User: The target is fumarylacetoacetase-like C-terminal domain-containing protein: MLQRPSKIVCVGRNYAAHAAELNNPIPSEPLLFIKPPSSWAVLPKIAIPTQQGACHHELEIAVRIAQPLRRATLREAREAIDAAALALDLTLRDVQDKLKQQGQPWERAKAFDGACVMAPWMEFSNLDVQLEQVQQSTFVLRRNGVEQQRGDARQMLMPIAELVAHISHVFSLEAGDVILTGTPAGVGPLTPRDMLELEWQIGSHSEKWSGQVIKND

The starting nanobody is: QVQLVESGGGVVQPGRSLRLSCAASGFPFFFFMMGWYRQAPGKQRELVASIIIFINEINYADSVKGRFTISRDNSKNTMYLQMNSLKPEDTAVYYCARSARAGSYLTDEYAYWGQGTQVTVSS

Advisor: All structures and outcomes here are computed predictions, untested by experiment.

User: Numbering each chain sequentially, what does Phe30Asn do in the binder?

Advisor: Phe30, in CDR1, rests against the target's Glu29, Pro30, Met158 and His166. Computed binding goes down sharply. The variant cannot be placed reliably, probably because a small polar amide is a poor substitute for a ring against proline and methionine.

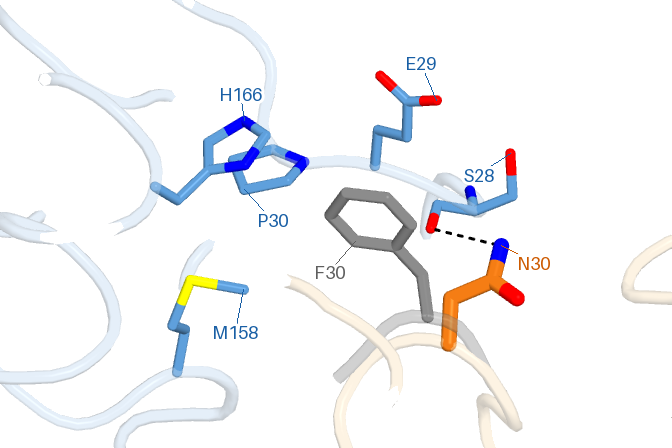
Phe30Asn, with the old side chain gray, the new one orange, and target residues including Glu29, Pro30, Met158 and His166 blue. Here and below, any dashes link polar atoms that lie close in one sampled model; the discussion ignores those that don't recur across predictions.

User: What about Phe31Gln/Glu57Arg/Ser104Arg?

Advisor: Phe31 in CDR1 touches target Glu29, Pro30, Leu157 and Met158; Glu57 in CDR2 meets target Thr73; and Ser104 in CDR3 makes a backbone hydrogen bond to target Glu162. This variant scores far below the start, with no dependable binding arrangement. Lost aromatic packing or the bulky arginines could be responsible.

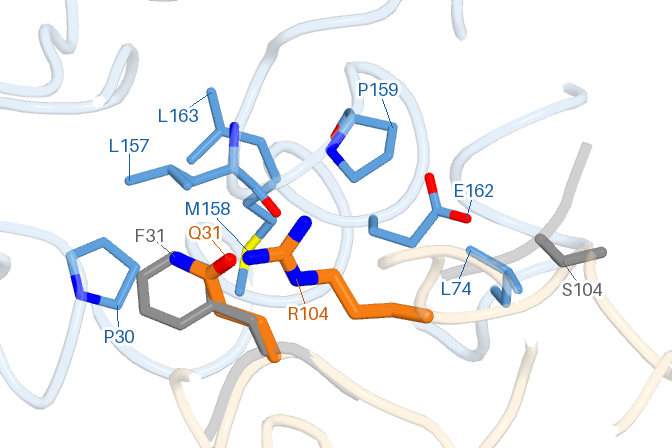
Phe31Gln and Ser104Arg laid onto the earlier design's pose, near target Pro30, Leu157, Met158 and Glu162.

User: And Phe54Pro?

Advisor: Phe54, in CDR2, lies against target Met158 and Glu162, and its backbone hydrogen-bonds to target His166. The replacement is predicted to be damaging. The binder's placement becomes uncertain; proline removes the aromatic ring and may also distort the loop.

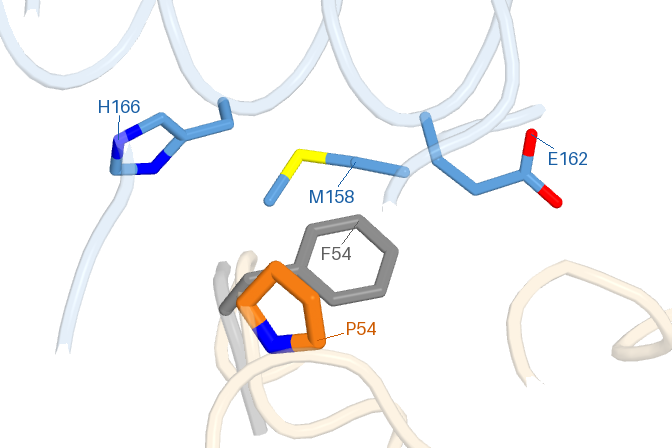
Phe54Pro beside target Met158, Glu162 and His166.

User: How does Ser104Ile/Leu106Ile fare?

Advisor: In CDR3, Ser104 bonds to target Glu162, while Leu106 only grazes target Arg78 and Glu132. Computed binding goes down. No trustworthy complex emerges; the beta-branched side chains might strain the loop, but neither can be blamed alone.

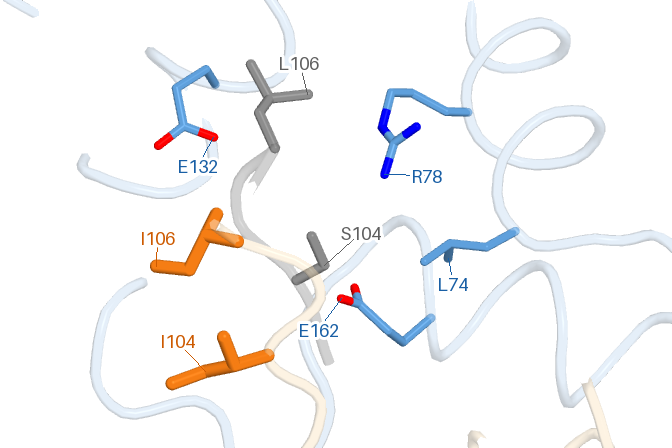
Ser104Ile/Leu106Ile with target Leu74, Arg78, Glu132 and Glu162.

User: What happens with Phe31Tyr?

Advisor: Phe31 sits against target Glu29, Pro30, Leu157 and Met158. The replacement is predicted to be advantageous, making this the best design so far. Tyrosine keeps those contacts and adds a hydrogen bond to the backbone of target Pro27, which probably explains the gain.

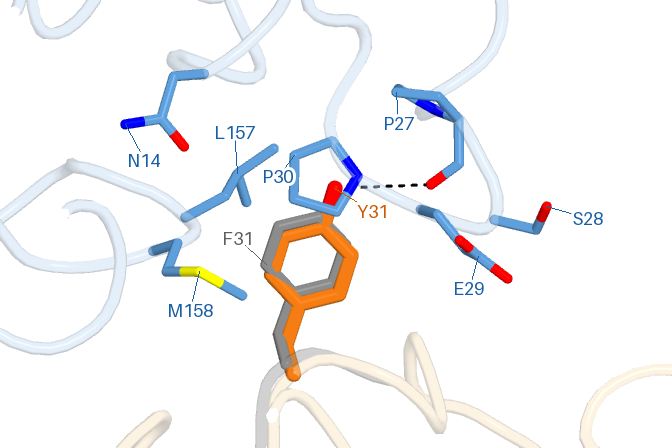
Phe31Tyr among target Pro27, Glu29, Pro30, Leu157 and Met158.

User: With Tyr31 carried forward, what does Ile55Phe do?

Advisor: Ile55, in CDR2, nestles among target Thr73 and Leu74 and the target's helical Ala165, His166 and His169. The variant scores far below the best design so far. It has no reliable placement, suggesting that the ring is too large for this spot.

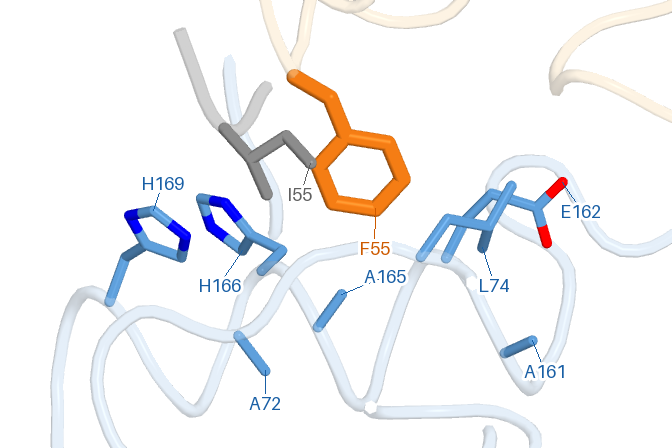
Ile55Phe near target Leu74, Ala165, His166 and His169.

User: And Ile52Phe/Ala102Pro?

Advisor: Ile52 in CDR2 contacts target Leu74, and Ala102 in CDR3 brushes target Leu157, Pro159 and Glu162. The pair is predicted to be harmful. Phe52 makes no consistent contact, while Pro102 lightly touches target Leu157 and Pro159. Losing the Leu74 contact is a plausible cause, though the replacements are not separated.

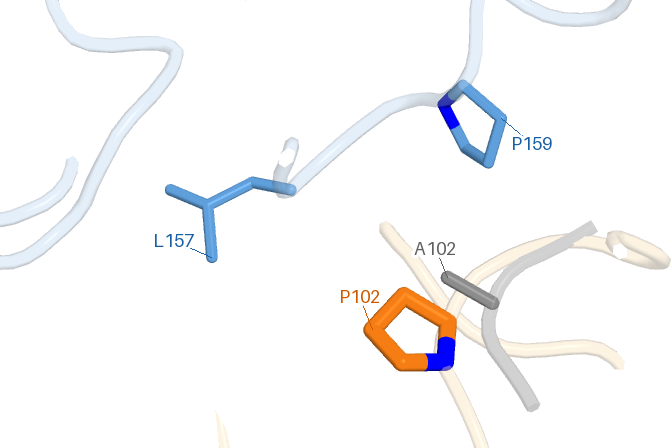
Ala102Pro beside target Leu157 and Pro159.

User: What does Phe30Trp do?

Advisor: Phe30 covers target Glu29, Pro30, Met158 and His166. With tryptophan, computed binding goes down steeply. Trp30 touches the same residues, so the contacts do not explain the drop; perhaps the larger ring fits less comfortably.

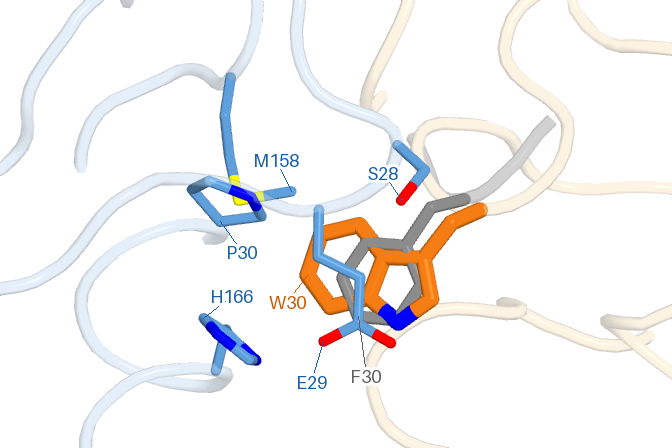
Phe30Trp with target Glu29, Pro30, Met158 and His166.

User: How about Phe54Glu?

Advisor: Phe54 leans on target Met158 and Glu162, with a backbone hydrogen bond to target His166. This replacement is predicted to be very damaging, and the binding geometry is left uncertain. It likely sacrifices nonpolar packing while bringing a negative charge close to Glu162.

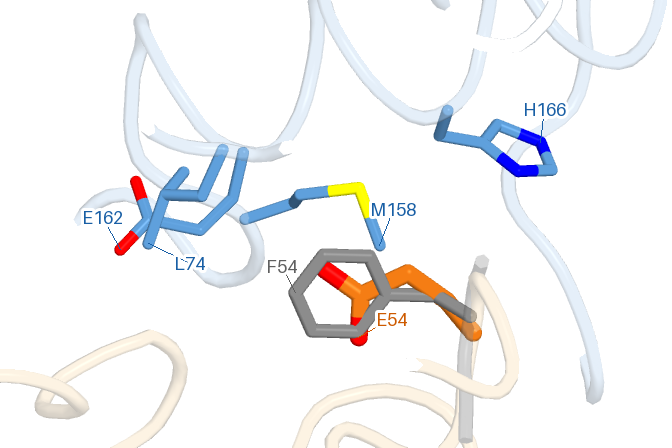
Phe54Glu near target Leu74, Met158, Glu162 and His166.

User: What comes of Tyr31Ser/Ile55Thr?

Advisor: Tyr31 bonds to target Pro27 and contacts target Glu29, Pro30, Leu157 and Met158; Ile55 meets target Thr73, Leu74, Ala165, His166 and His169. The variant scores far below the best design so far. It finds no convincing position, probably because smaller polar side chains leave both patches poorly covered, though either could dominate.

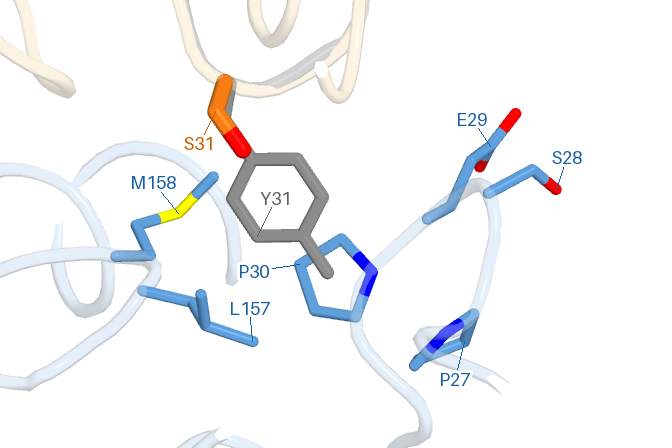
Tyr31Ser laid onto the earlier design's pose, with target Pro27, Glu29, Pro30, Leu157 and Met158.

User: And Ala102Pro/Ser104Tyr/Tyr110Phe?

Advisor: All are in CDR3. Ala102 skims target Leu157, Pro159 and Glu162, Ser104 here only grazes target Leu74 and Glu162, and Tyr110 has no lasting contact. The combination is predicted to be tolerated, scoring about level, and is not kept. Tyr104 rests on target Leu74 and makes a backbone hydrogen bond to Glu162, Pro102 touches lightly, and Phe110 stays unengaged. The added contacts bring no evident net gain.

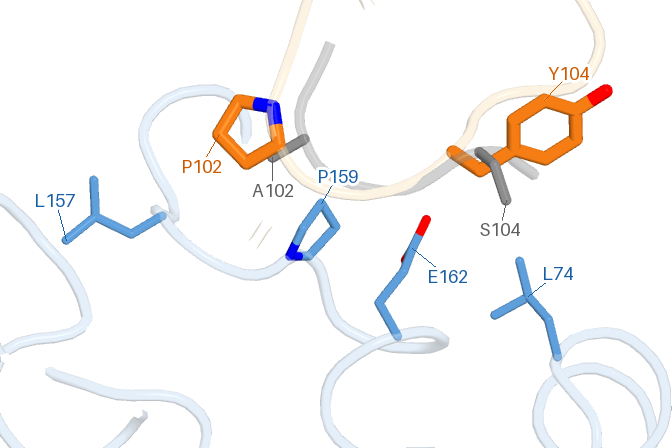
Ala102Pro and Ser104Tyr with target Leu74, Leu157, Pro159 and Glu162.

User: What about Ala102Pro/Tyr105Ser?

Advisor: Ala102 has those same light contacts, and Tyr105, also in CDR3, lies against target Arg78. Computed binding goes up, and both replacements join Tyr31 in the best design so far. Pro102 now presses on target Leu157 and Pro159, while Ser105 has no steady partner. Removing the tyrosine may let a proline-stiffened loop settle closer. Proline alone cannot take the credit, since the earlier variants containing it show no gain.

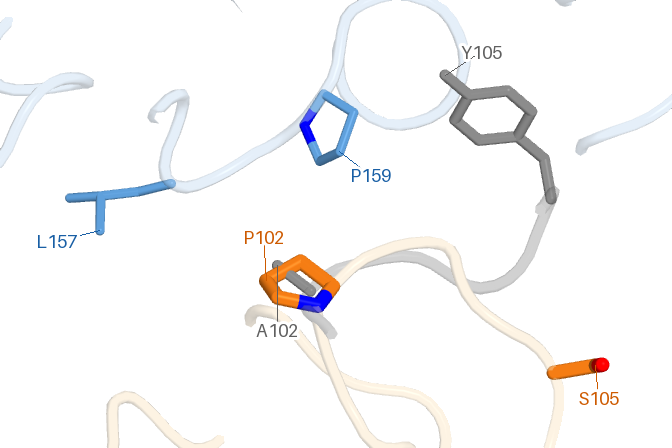
Ala102Pro/Tyr105Ser, with the old binder laid onto the new pose, near target Leu157 and Pro159.

User: From there, what does Phe30Ile/Ile55Leu/Ile58Thr do?

Advisor: Phe30 contacts target Glu29, Pro30, Met158 and His166; Ile55 contacts target Thr73, Ala165, His166 and His169; Ile58, in CDR2, has no stable contact. The set is predicted to be strongly harmful. Ile30 reaches only target Ser28 and Glu29, Leu55 shifts to target Glu162, Ala165 and His166, and Thr58 remains unengaged. Binder Ser104 gains a backbone hydrogen bond to target Glu162, but binder Tyr31 loses its packing against target Glu29 and Pro30. The altered shapes seem to unsettle the wider interface.

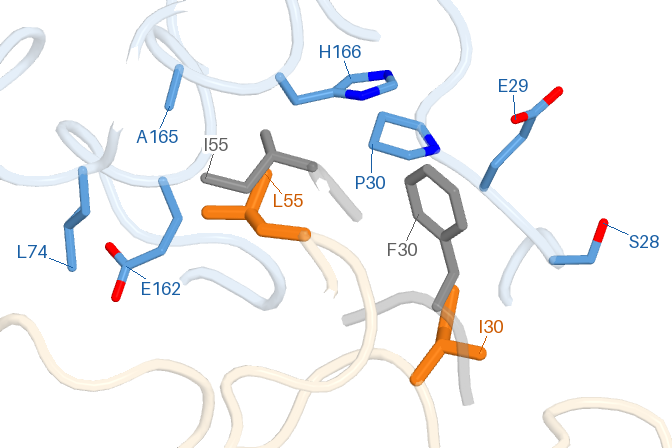
Phe30Ile and Ile55Leu with target Ser28, Glu29, Glu162, Ala165 and His166.

User: What does Phe30Asn do in the current design?

Advisor: Phe30 still spans target Glu29, Pro30, Met158 and His166. This variant scores below the best design so far. Asn30 makes only glancing contact with target Ser28, Glu29 and Met158, again suggesting that it cannot fill the phenyl ring's place.

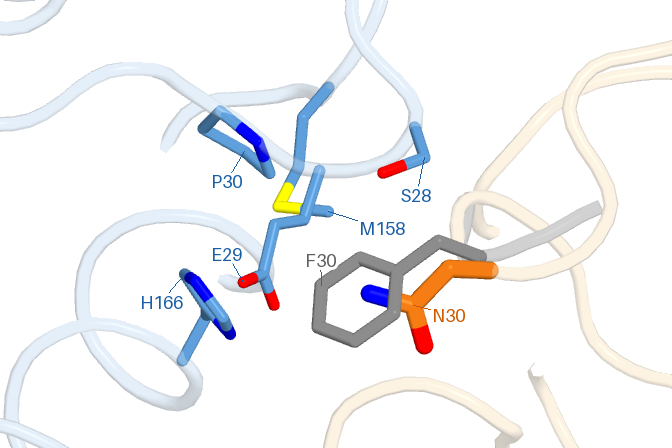
Phe30Asn beside target Ser28, Glu29, Pro30, Met158 and His166.

User: And Ile52Leu/Ile58Thr/Glu109Asp?

Advisor: Ile52 touches target Leu74, while Ile58 and CDR3's Glu109 have no persistent target contact. Together the replacements are predicted to be helpful, and all are kept. Leu52 still meets target Leu74, and Thr58 and Asp109 gain no partners, so the contacts leave the improvement unexplained.

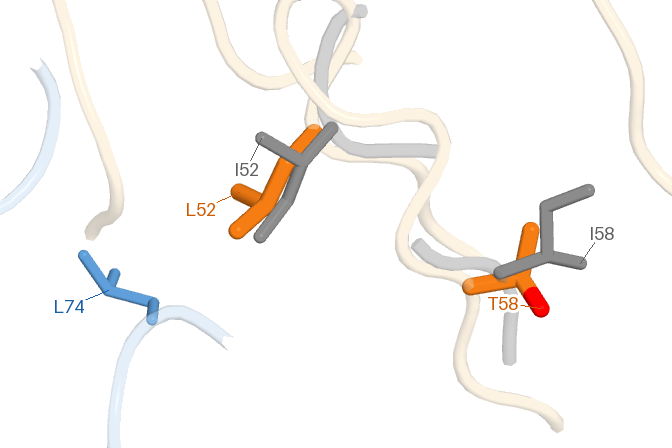
Ile52Leu and Ile58Thr with target Leu74.

User: Which design is best overall?

Advisor: The one carrying Phe31Tyr/Ile52Leu/Ile58Thr/Ala102Pro/Tyr105Ser/Glu109Asp. Its computed binding is far above the start's, and its interface is confidently predicted.

Its sequence is: QVQLVESGGGVVQPGRSLRLSCAASGFPFFYFMMGWYRQAPGKQRELVASILIFINETNYADSVKGRFTISRDNSKNTMYLQMNSLKPEDTAVYYCARSARPGSSLTDDYAYWGQGTQVTVSS

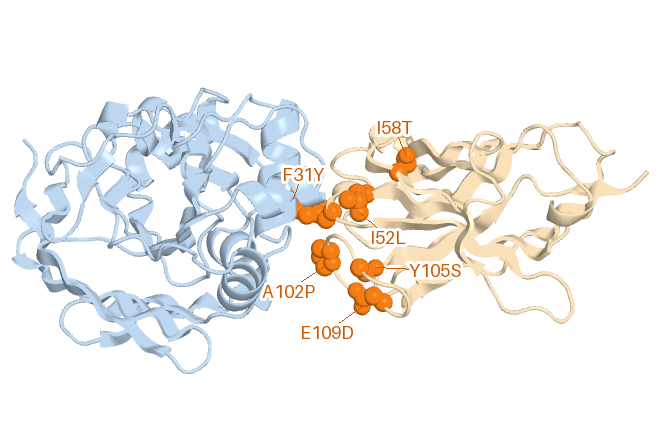
The whole final complex, target pale blue and binder pale orange, with side chains that differ from the start as orange spheres.

User: What does this target want from a binder?

Advisor: The predictions favor closely fitted, largely nonpolar side chains in CDR1 and CDR2. That means phenylalanine at binder position 30 and tyrosine at 31, both covering target Pro30 and Met158, with the tyrosine also bonding to target Pro27's backbone. Binder Phe54 suits target Met158 and Glu162, and binder Ile55 suits the space between target Thr73 and the helix bearing His166.

Around this core, the favored design places Leu52 on target Leu74, Glu57 against target Thr73 and Leu74's backbone, Pro102 on target Leu157, and Ser104's backbone at target Glu162. These preferences are less certain, because those positions change only in combinations.

The predictions argue against asparagine or tryptophan at binder position 30, proline or glutamate at 54, and phenylalanine at 55. Combinations that remove the ring at 31 or replace Ile55 also fare poorly. Shape appears to matter more than added bulk or extra contacts.